# Antibody swaps against a DUF721 domain-containing protein

Target, a DUF721 domain-containing protein from Chlamydiota: MGKPYSRTPRYYDGTGVTTHRINDLLPDVLSKIGEVYQQRSDLILTMWPSIIGPKLAAMTQAVSFSEGVLVVKVKNSTLYSLLSQNDKPRILSQLRQKFPHVEIKTISFRIG

Starting antibody Fv, numbered sequentially along each chain: VH: QVQLVQSGAELKKPGSSVKVSCKASGYNFLSNVINWVKQAPGQGLEWIGRILPDLDLIHYNQDFKDKATLTVDKSTNTAYMELSSLRSEDTAVYYCARGKYYVAADWGQGTLVTVSS VL: DIQMTQSPSTLSASVGDRVTITCKASENVGDILSWYQQKPGKAPKLLIYGASKLHTGVPSRFSGSGSGTDFTLTISSLQPDDFATYYCGQDNNFPLTFGQGTKVEVK

The predicted pose of the binder on its target:
Amino acid sequence: MGKPYSRTPRYYDGTGVTTHRINDLLPDVLSKIGEVYQQRSDLILTMWPSIIGPKLAAMTQAVSFSEGVLVVKVKNSTLYSLLSQNDKPRILSQLRQKFPHVEIKTISFRIG
Amino acid sequence: QVQLVQSGAELKKPGSSVKVSCKASGYNFLSNVINWVKQAPGQGLEWIGRILPDLDLIHYNQDFKDKATLTVDKSTNTAYMELSSLRSEDTAVYYCARGKYYVAADWGQGTLVTVSS
Amino acid sequence: DIQMTQSPSTLSASVGDRVTITCKASENVGDILSWYQQKPGKAPKLLIYGASKLHTGVPSRFSGSGSGTDFTLTISSLQPDDFATYYCGQDNNFPLTFGQGTKVEVK
């Protein structure tokens, strides 16, 4: 999405300008790759309520996903215990099924 | 050491209600879910729902949402399931069970509820 | 709802036989699958959780395998105590659902 260098030559001789245009396009390609990755990470956070269900969604917040770790804040210590000790394998399984191309190592539940 | 002791058999008439108890001991009752499961005579197992006692957080099987009501009494470490508007197809053994992925996945002994005219 | 289908419905076997029971889920349940043993008049007893993990106190002749939709319970050498009905159950999706059962009986 960079815009600082979109250049179309007035004259084209077939050699020098073509090389320059290819170099001008590389930042846009790299930006697109970053957008796809960010969209996947944002989608994981956005899909958290549908994974966990409406009752638990109101009491939790998916706050980040980085290096395979999804961080989820939980409002209540008893709910923290339920999610951490009882439901975590199921939730992780559902996340991996919805995002099969993303490596999801674990979920880190935090009280807050 | 973990024990779930259920109330005794019940004989009920159609249209009445019944409340089955499940008294828990040997673990932290408030922070562990209790599941309820139905087994009709000669049939398999059907999940009714689960409750997390400390929060009264309940998940129902939709098939039982208008039939069963799950509650707890925190002071006695006892979970309850009430069945309303009893019909003959509600005749079954009803089990309470502590968490399936917890190492001590313990089941109560079951409570037979018979609905007959 | 995820349907759980067990095969066979009834299995006749002798003491010492290797017994295999299969369970098929209508949708992917990962490895969030358990196996239970139930004898007449008794509550179900957990054997295997997480598809392959042996519950405490369960004899090592019981084993589980599989993931996704296809799961197997194996009894390596059937003992007299093993004549019972076996259920698989998934806990990946609500509502929790069980297979219809497999009765293992004396040949």

Nothing here was measured experimentally; all structures and binding effects are computational predictions.

## Heavy-chain L52F and G99S

The predicted effect of heavy-chain L52F with G99S was strongly negative relative to the starting design, the initial reference. Heavy-chain L52 had rested against target T78 and L82, while heavy-chain G99 only grazed target N86. The variant could not be placed reliably on the target, and this pairing alone did not show which swap was responsible.

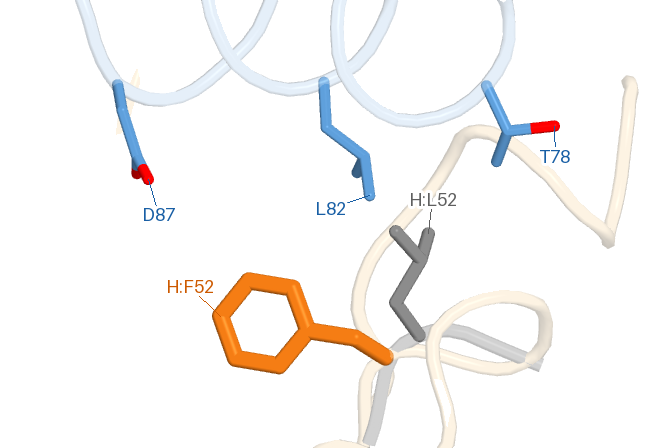
Heavy-chain L52F, with the old side chain gray, the new one orange, and target T78, L82 and D87 blue. The close-ups each come from a single predicted structure, whose polar contacts are dashed; only those that persist from model to model count as bonds in the text.

## Heavy-chain L55K and L57Y

Together, heavy-chain L55K and L57Y were predicted to diminish binding sharply. In the reference, the first leucine lay against target M59 and N76, and the second against target K55 and L56. No dependable binding arrangement emerged. A charge and a bulky ring may have suited this partly nonpolar surface poorly.

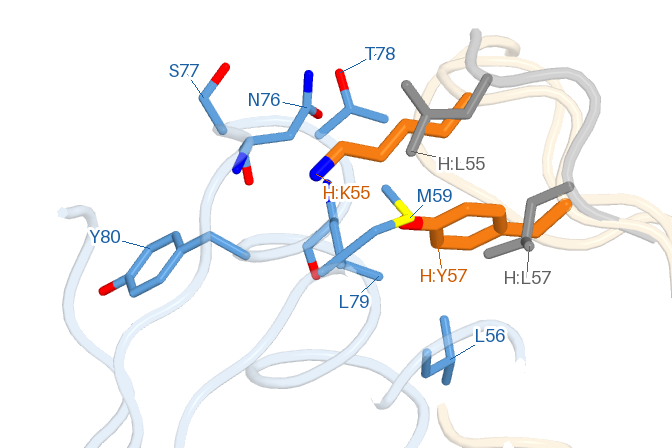
Heavy-chain L55K and L57Y overlaid on the reference pose, near target L56, M59, N76 and T78.

## Heavy-chain L52F

With heavy-chain L52F alone, predicted affinity was far lower. The leucine's fit against target T78 and L82 gave way to an uncertain pose, so this swap was damaging without help from heavy-chain G99S. Both side chains are hydrophobic, suggesting that the ring's size or rigid shape was the problem.

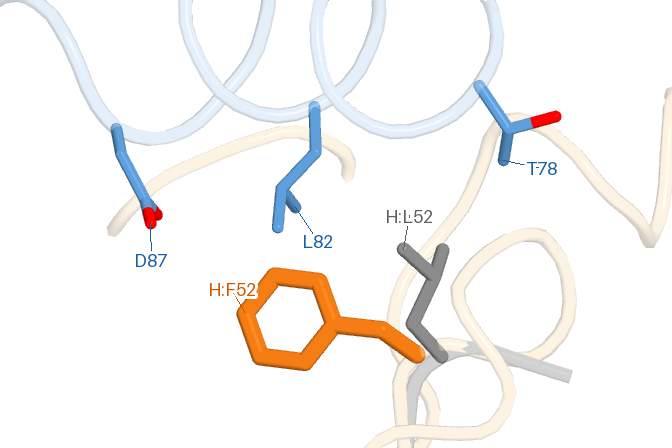
Heavy-chain L52F overlaid on the reference pose, with target T78, L82 and D87.

## Light-chain N92G

Light-chain N92G was expected to hurt badly. The asparagine had hydrogen-bonded to target S93 and made a backbone hydrogen bond with target Q94; the variant had no trustworthy pose. Glycine removes the side-chain amide and loosens the backbone, either of which could have weakened the hold on this target helix.

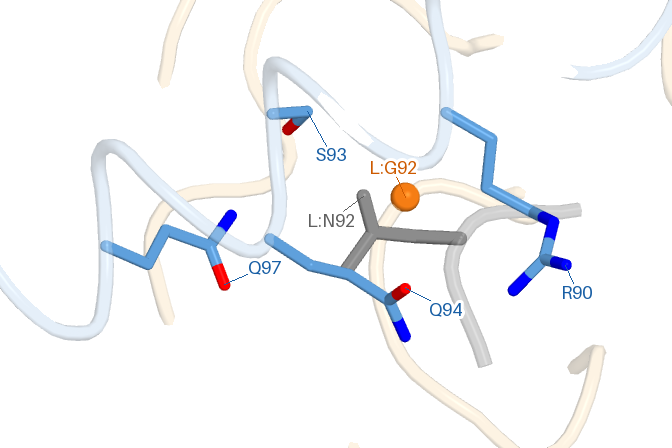
Light-chain N92G beside target R90, S93, Q94 and Q97.

## Heavy-chain L30I and light-chain N93P

Pairing heavy-chain L30I with light-chain N93P was predicted to be very harmful. The original residues only brushed target T78 and Q94, respectively, so their contacts did not explain why the pose became unreliable. Proline might have distorted the loop carrying light-chain N92, but its effect was not isolated.

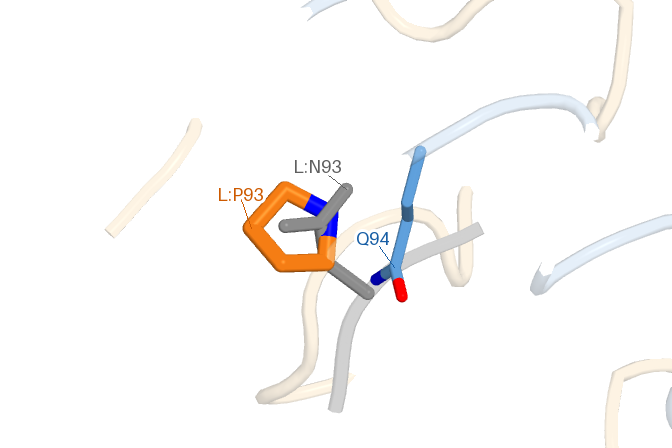
Light-chain N93P beside target Q94.

## Heavy-chain L55T and light-chain G30H

Predicted affinity was much lower for heavy-chain L55T with light-chain G30H. The leucine had contacted target M59 and N76, and the glycine had skimmed target S93 and Q97. The variant's placement was too uncertain to interpret. Threonine may have offered too little nonpolar surface, or histidine may have crowded the helix.

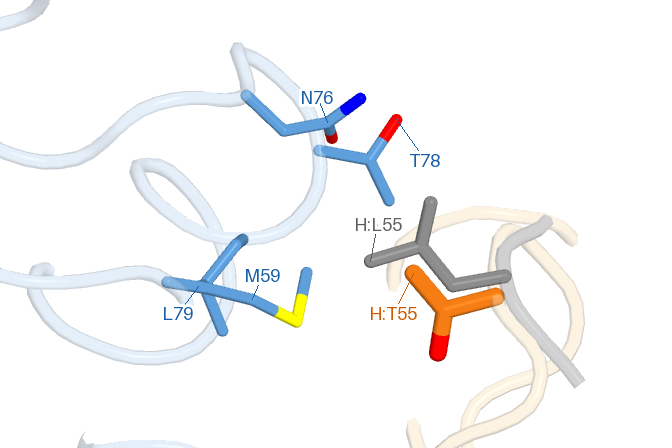
Heavy-chain L55T overlaid on the reference pose, with target M59, N76, T78 and L79.

## Heavy-chain Y102G and light-chain D91G

Heavy-chain Y102G and light-chain D91G were predicted to boost binding greatly. The tyrosine in CDR-H3 had made no consistent target contact, whereas its replacement hydrogen-bonded to target N86, including backbone to backbone. Heavy-chain V33 also settled against target L82. Light-chain position 91 remained in marginal contact with target R90.

Removing the ring plausibly let the loop's main chain approach the target, although the swaps' contributions could not be separated. Both were carried into the new reference.

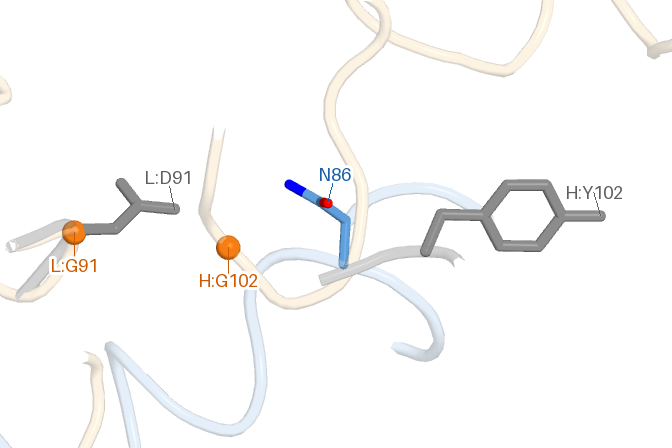
Heavy-chain Y102G and light-chain D91G with target N86, the old binder overlaid on the new pose.

## Heavy-chain S31T and A104L

The predicted effect of heavy-chain S31T plus A104L was positive. The serine had only grazed target T78 and S81, but threonine sat against target T78, perhaps through its extra methyl group. Heavy-chain position 104 had no persistent target contact before or after, so any contribution was probably indirect. Heavy-chain L55 gained packing against target T78, as did light-chain I32 against target S93. This variant became the reference, with the credit belonging to the pair.

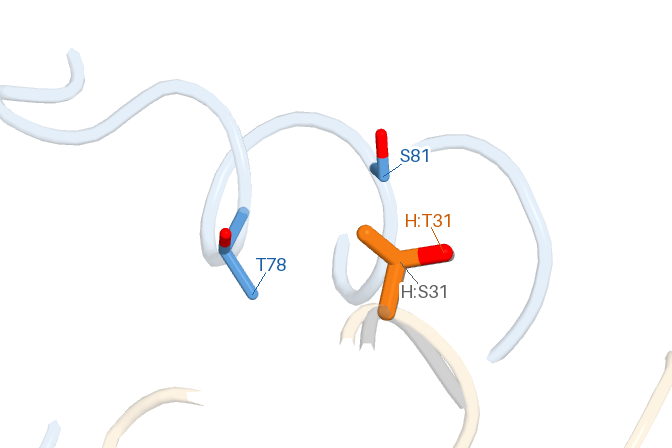
Heavy-chain S31T beside target T78 and S81.

## Heavy-chain L52F and light-chain I32Y

Combining heavy-chain L52F with light-chain I32Y was expected to hurt severely. In the reference, the leucine met target T78 and L82, and the isoleucine met target P89, R90 and S93. The variant yielded no credible pose. Because heavy-chain L52F had already been damaging alone, little could be inferred about the tyrosine.

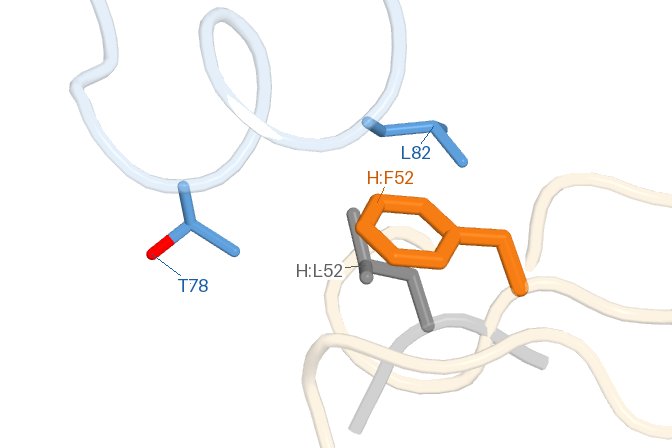
Heavy-chain L52F beside target T78 and L82.

## Heavy-chain L55H and light-chain V29H

Heavy-chain L55H with light-chain V29H had a large negative predicted effect. The leucine had leaned on target N76 and T78, while the valine scarcely reached target S93 and Q97. New contacts could not be assigned with confidence. A more polar replacement for heavy-chain L55 had again accompanied a loss, though the light-chain histidine could also have disturbed its own loop.

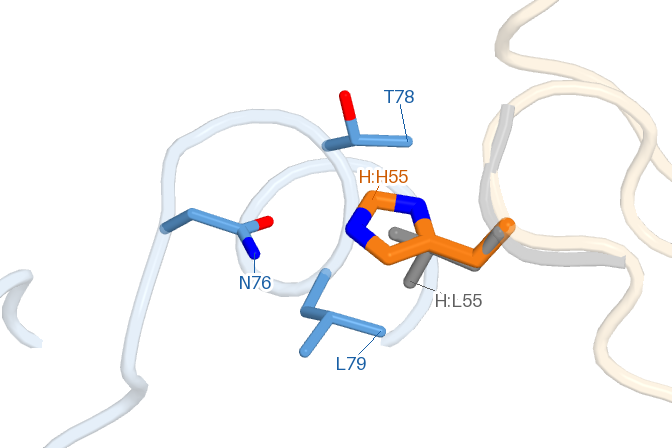
Heavy-chain L55H beside target N76, T78 and L79.

## Heavy-chain L30M and T31K

Heavy-chain L30M and T31K were predicted to be harmless, with no clear benefit. Methionine brushed target T78 as leucine had, and lysine preserved threonine's packing on that residue, possibly through its hydrocarbon stem. Heavy-chain L55 lost its packing on target T78 without an evident net cost. The reference was kept.

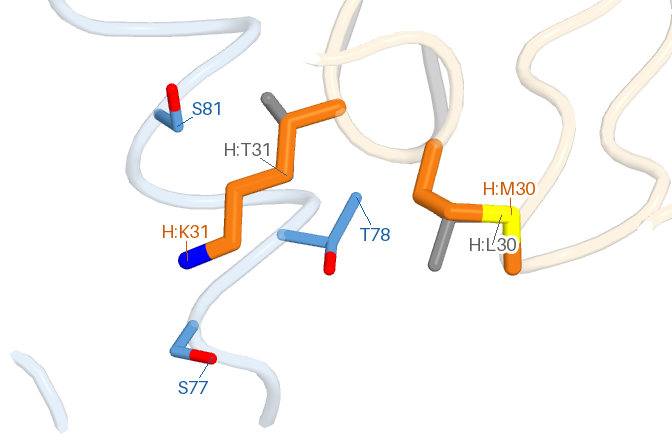
Heavy-chain L30M and T31K near target S77, T78 and S81.

## Heavy-chain R50I and I58W

For heavy-chain R50I with I58W, predicted affinity was far lower. The arginine had formed a salt bridge with target D87, despite lying near the positive target R90, and heavy-chain I58 had made a backbone hydrogen bond with target K55. No reliable pose remained. Losing the salt bridge may have outweighed any relief from repulsion, or tryptophan may have displaced the loop.

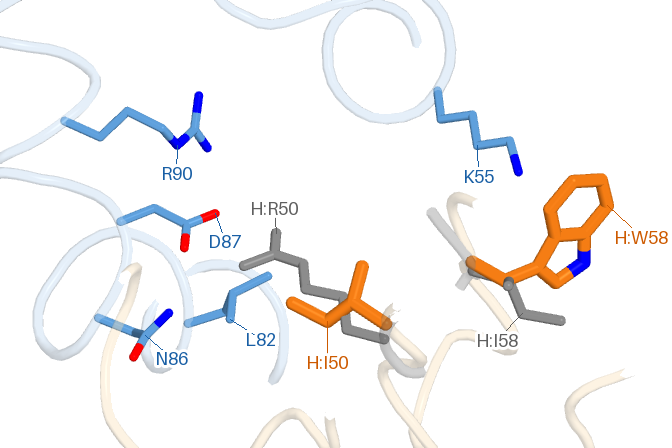
Heavy-chain R50I and I58W overlaid on the reference pose, near target K55, D87 and R90.

## Heavy-chain D54Y

On its own, heavy-chain D54Y was predicted to be highly harmful. Aspartate had both hydrogen-bonded to and packed against target T78. Tyrosine instead bonded to target N76 and lay against target T78 and L82.

Backbone hydrogen bonds appeared from heavy-chain T31 and V33 to target N86, and from heavy-chain L55 to target K55. However, heavy-chain V33, L52 and L55 lost their packing on target L82, T78 and N76, respectively. The ring apparently rearranged a close fit, and the new bonds did not compensate.

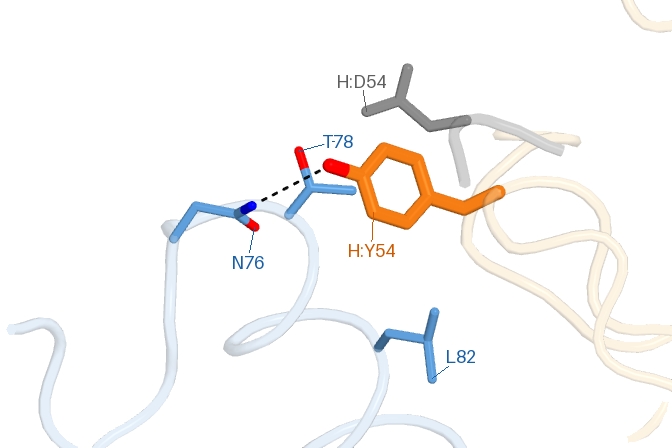
Heavy-chain D54Y beside target N76, T78 and L82.

## Light-chain I32V

Light-chain I32V was expected to help. Isoleucine had touched target P89, R90 and S93, whereas valine retained only the packing on P89. Elsewhere, heavy-chain H59 came to rest on target K55, and heavy-chain Y101 formed a backbone-to-backbone hydrogen bond with target Q85. The shorter side chain may have let the heavy chain seat more closely. This variant became the reference.

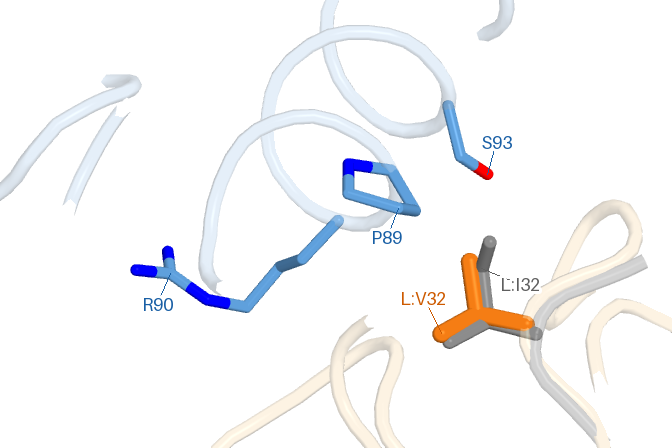
Light-chain I32V beside target P89, R90 and S93.

## Heavy-chain G102E and light-chain F94M

Heavy-chain G102E with light-chain F94M was predicted to diminish binding substantially. Glutamate kept glycine's backbone-to-backbone bond with target N86, packed against target N86, D87 and R90, and formed a salt bridge with the last. It also brought negative charge close to target D87. Methionine only grazed target R90, where phenylalanine had packed, while heavy-chain Y101 gained packing on target Q85.

Charge repulsion, loss of the aromatic contact with arginine, or both could have outweighed the gains. Neither swap was kept.

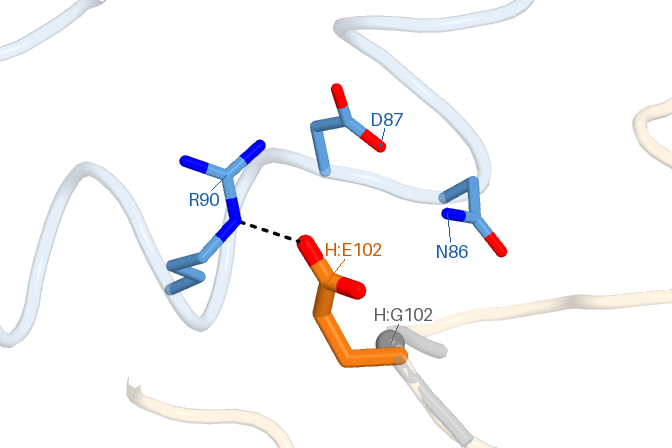
Heavy-chain G102E beside target N86, D87 and R90.

## The final design and what the target favored

The best design carried heavy-chain S31T, Y102G and A104L with light-chain I32V and D91G. Its predicted affinity was far higher than the starting design's, and its interface was modelled with confidence.

Final sequence: VH: QVQLVQSGAELKKPGSSVKVSCKASGYNFLTNVINWVKQAPGQGLEWIGRILPDLDLIHYNQDFKDKATLTVDKSTNTAYMELSSLRSEDTAVYYCARGKYGVLADWGQGTLVTVSS VL: DIQMTQSPSTLSASVGDRVTITCKASENVGDVLSWYQQKPGKAPKLLIYGASKLHTGVPSRFSGSGSGTDFTLTISSLQPDDFATYYCGQGNNFPLTFGQGTKVEVK

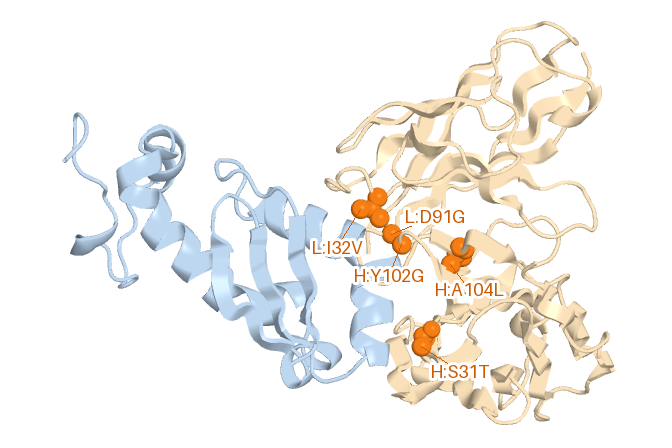
The whole final complex, with the target pale blue, the binder pale orange, and side chains that differ from the start as orange spheres.

Around target N76, T78 and L82, the predictions favored compact, largely aliphatic packing from heavy-chain T31, V33, L52 and L55, with the short heavy-chain D54 hydrogen-bonding to target T78. Heavy-chain positions 30 and 31 tolerated longer, flexible side chains. Heavy-chain L57, I58 and H59 held target K55, and the positive heavy-chain R50 paired with target D87.

Target Q85 and N86 were engaged through backbone hydrogen bonds with heavy-chain residues 100 to 102, with glycine at 102 in the favored designs. Along the target helix from P89 to Q97, the preferred light chain offered a small hydrophobic V32, an aromatic F94 against target R90, and hydrogen bonds from its N28 and N92.

The predictions argued most clearly against aromatic rings at heavy-chain 52 and 54 and glycine at light-chain 92. Paired swaps gave less certain warnings against polar residues at heavy-chain 55, glutamate at heavy-chain 102, and giving up heavy-chain R50 or light-chain F94. Overall, they favored a close fit, sometimes reached by trimming a side chain, over added bulk at the interface.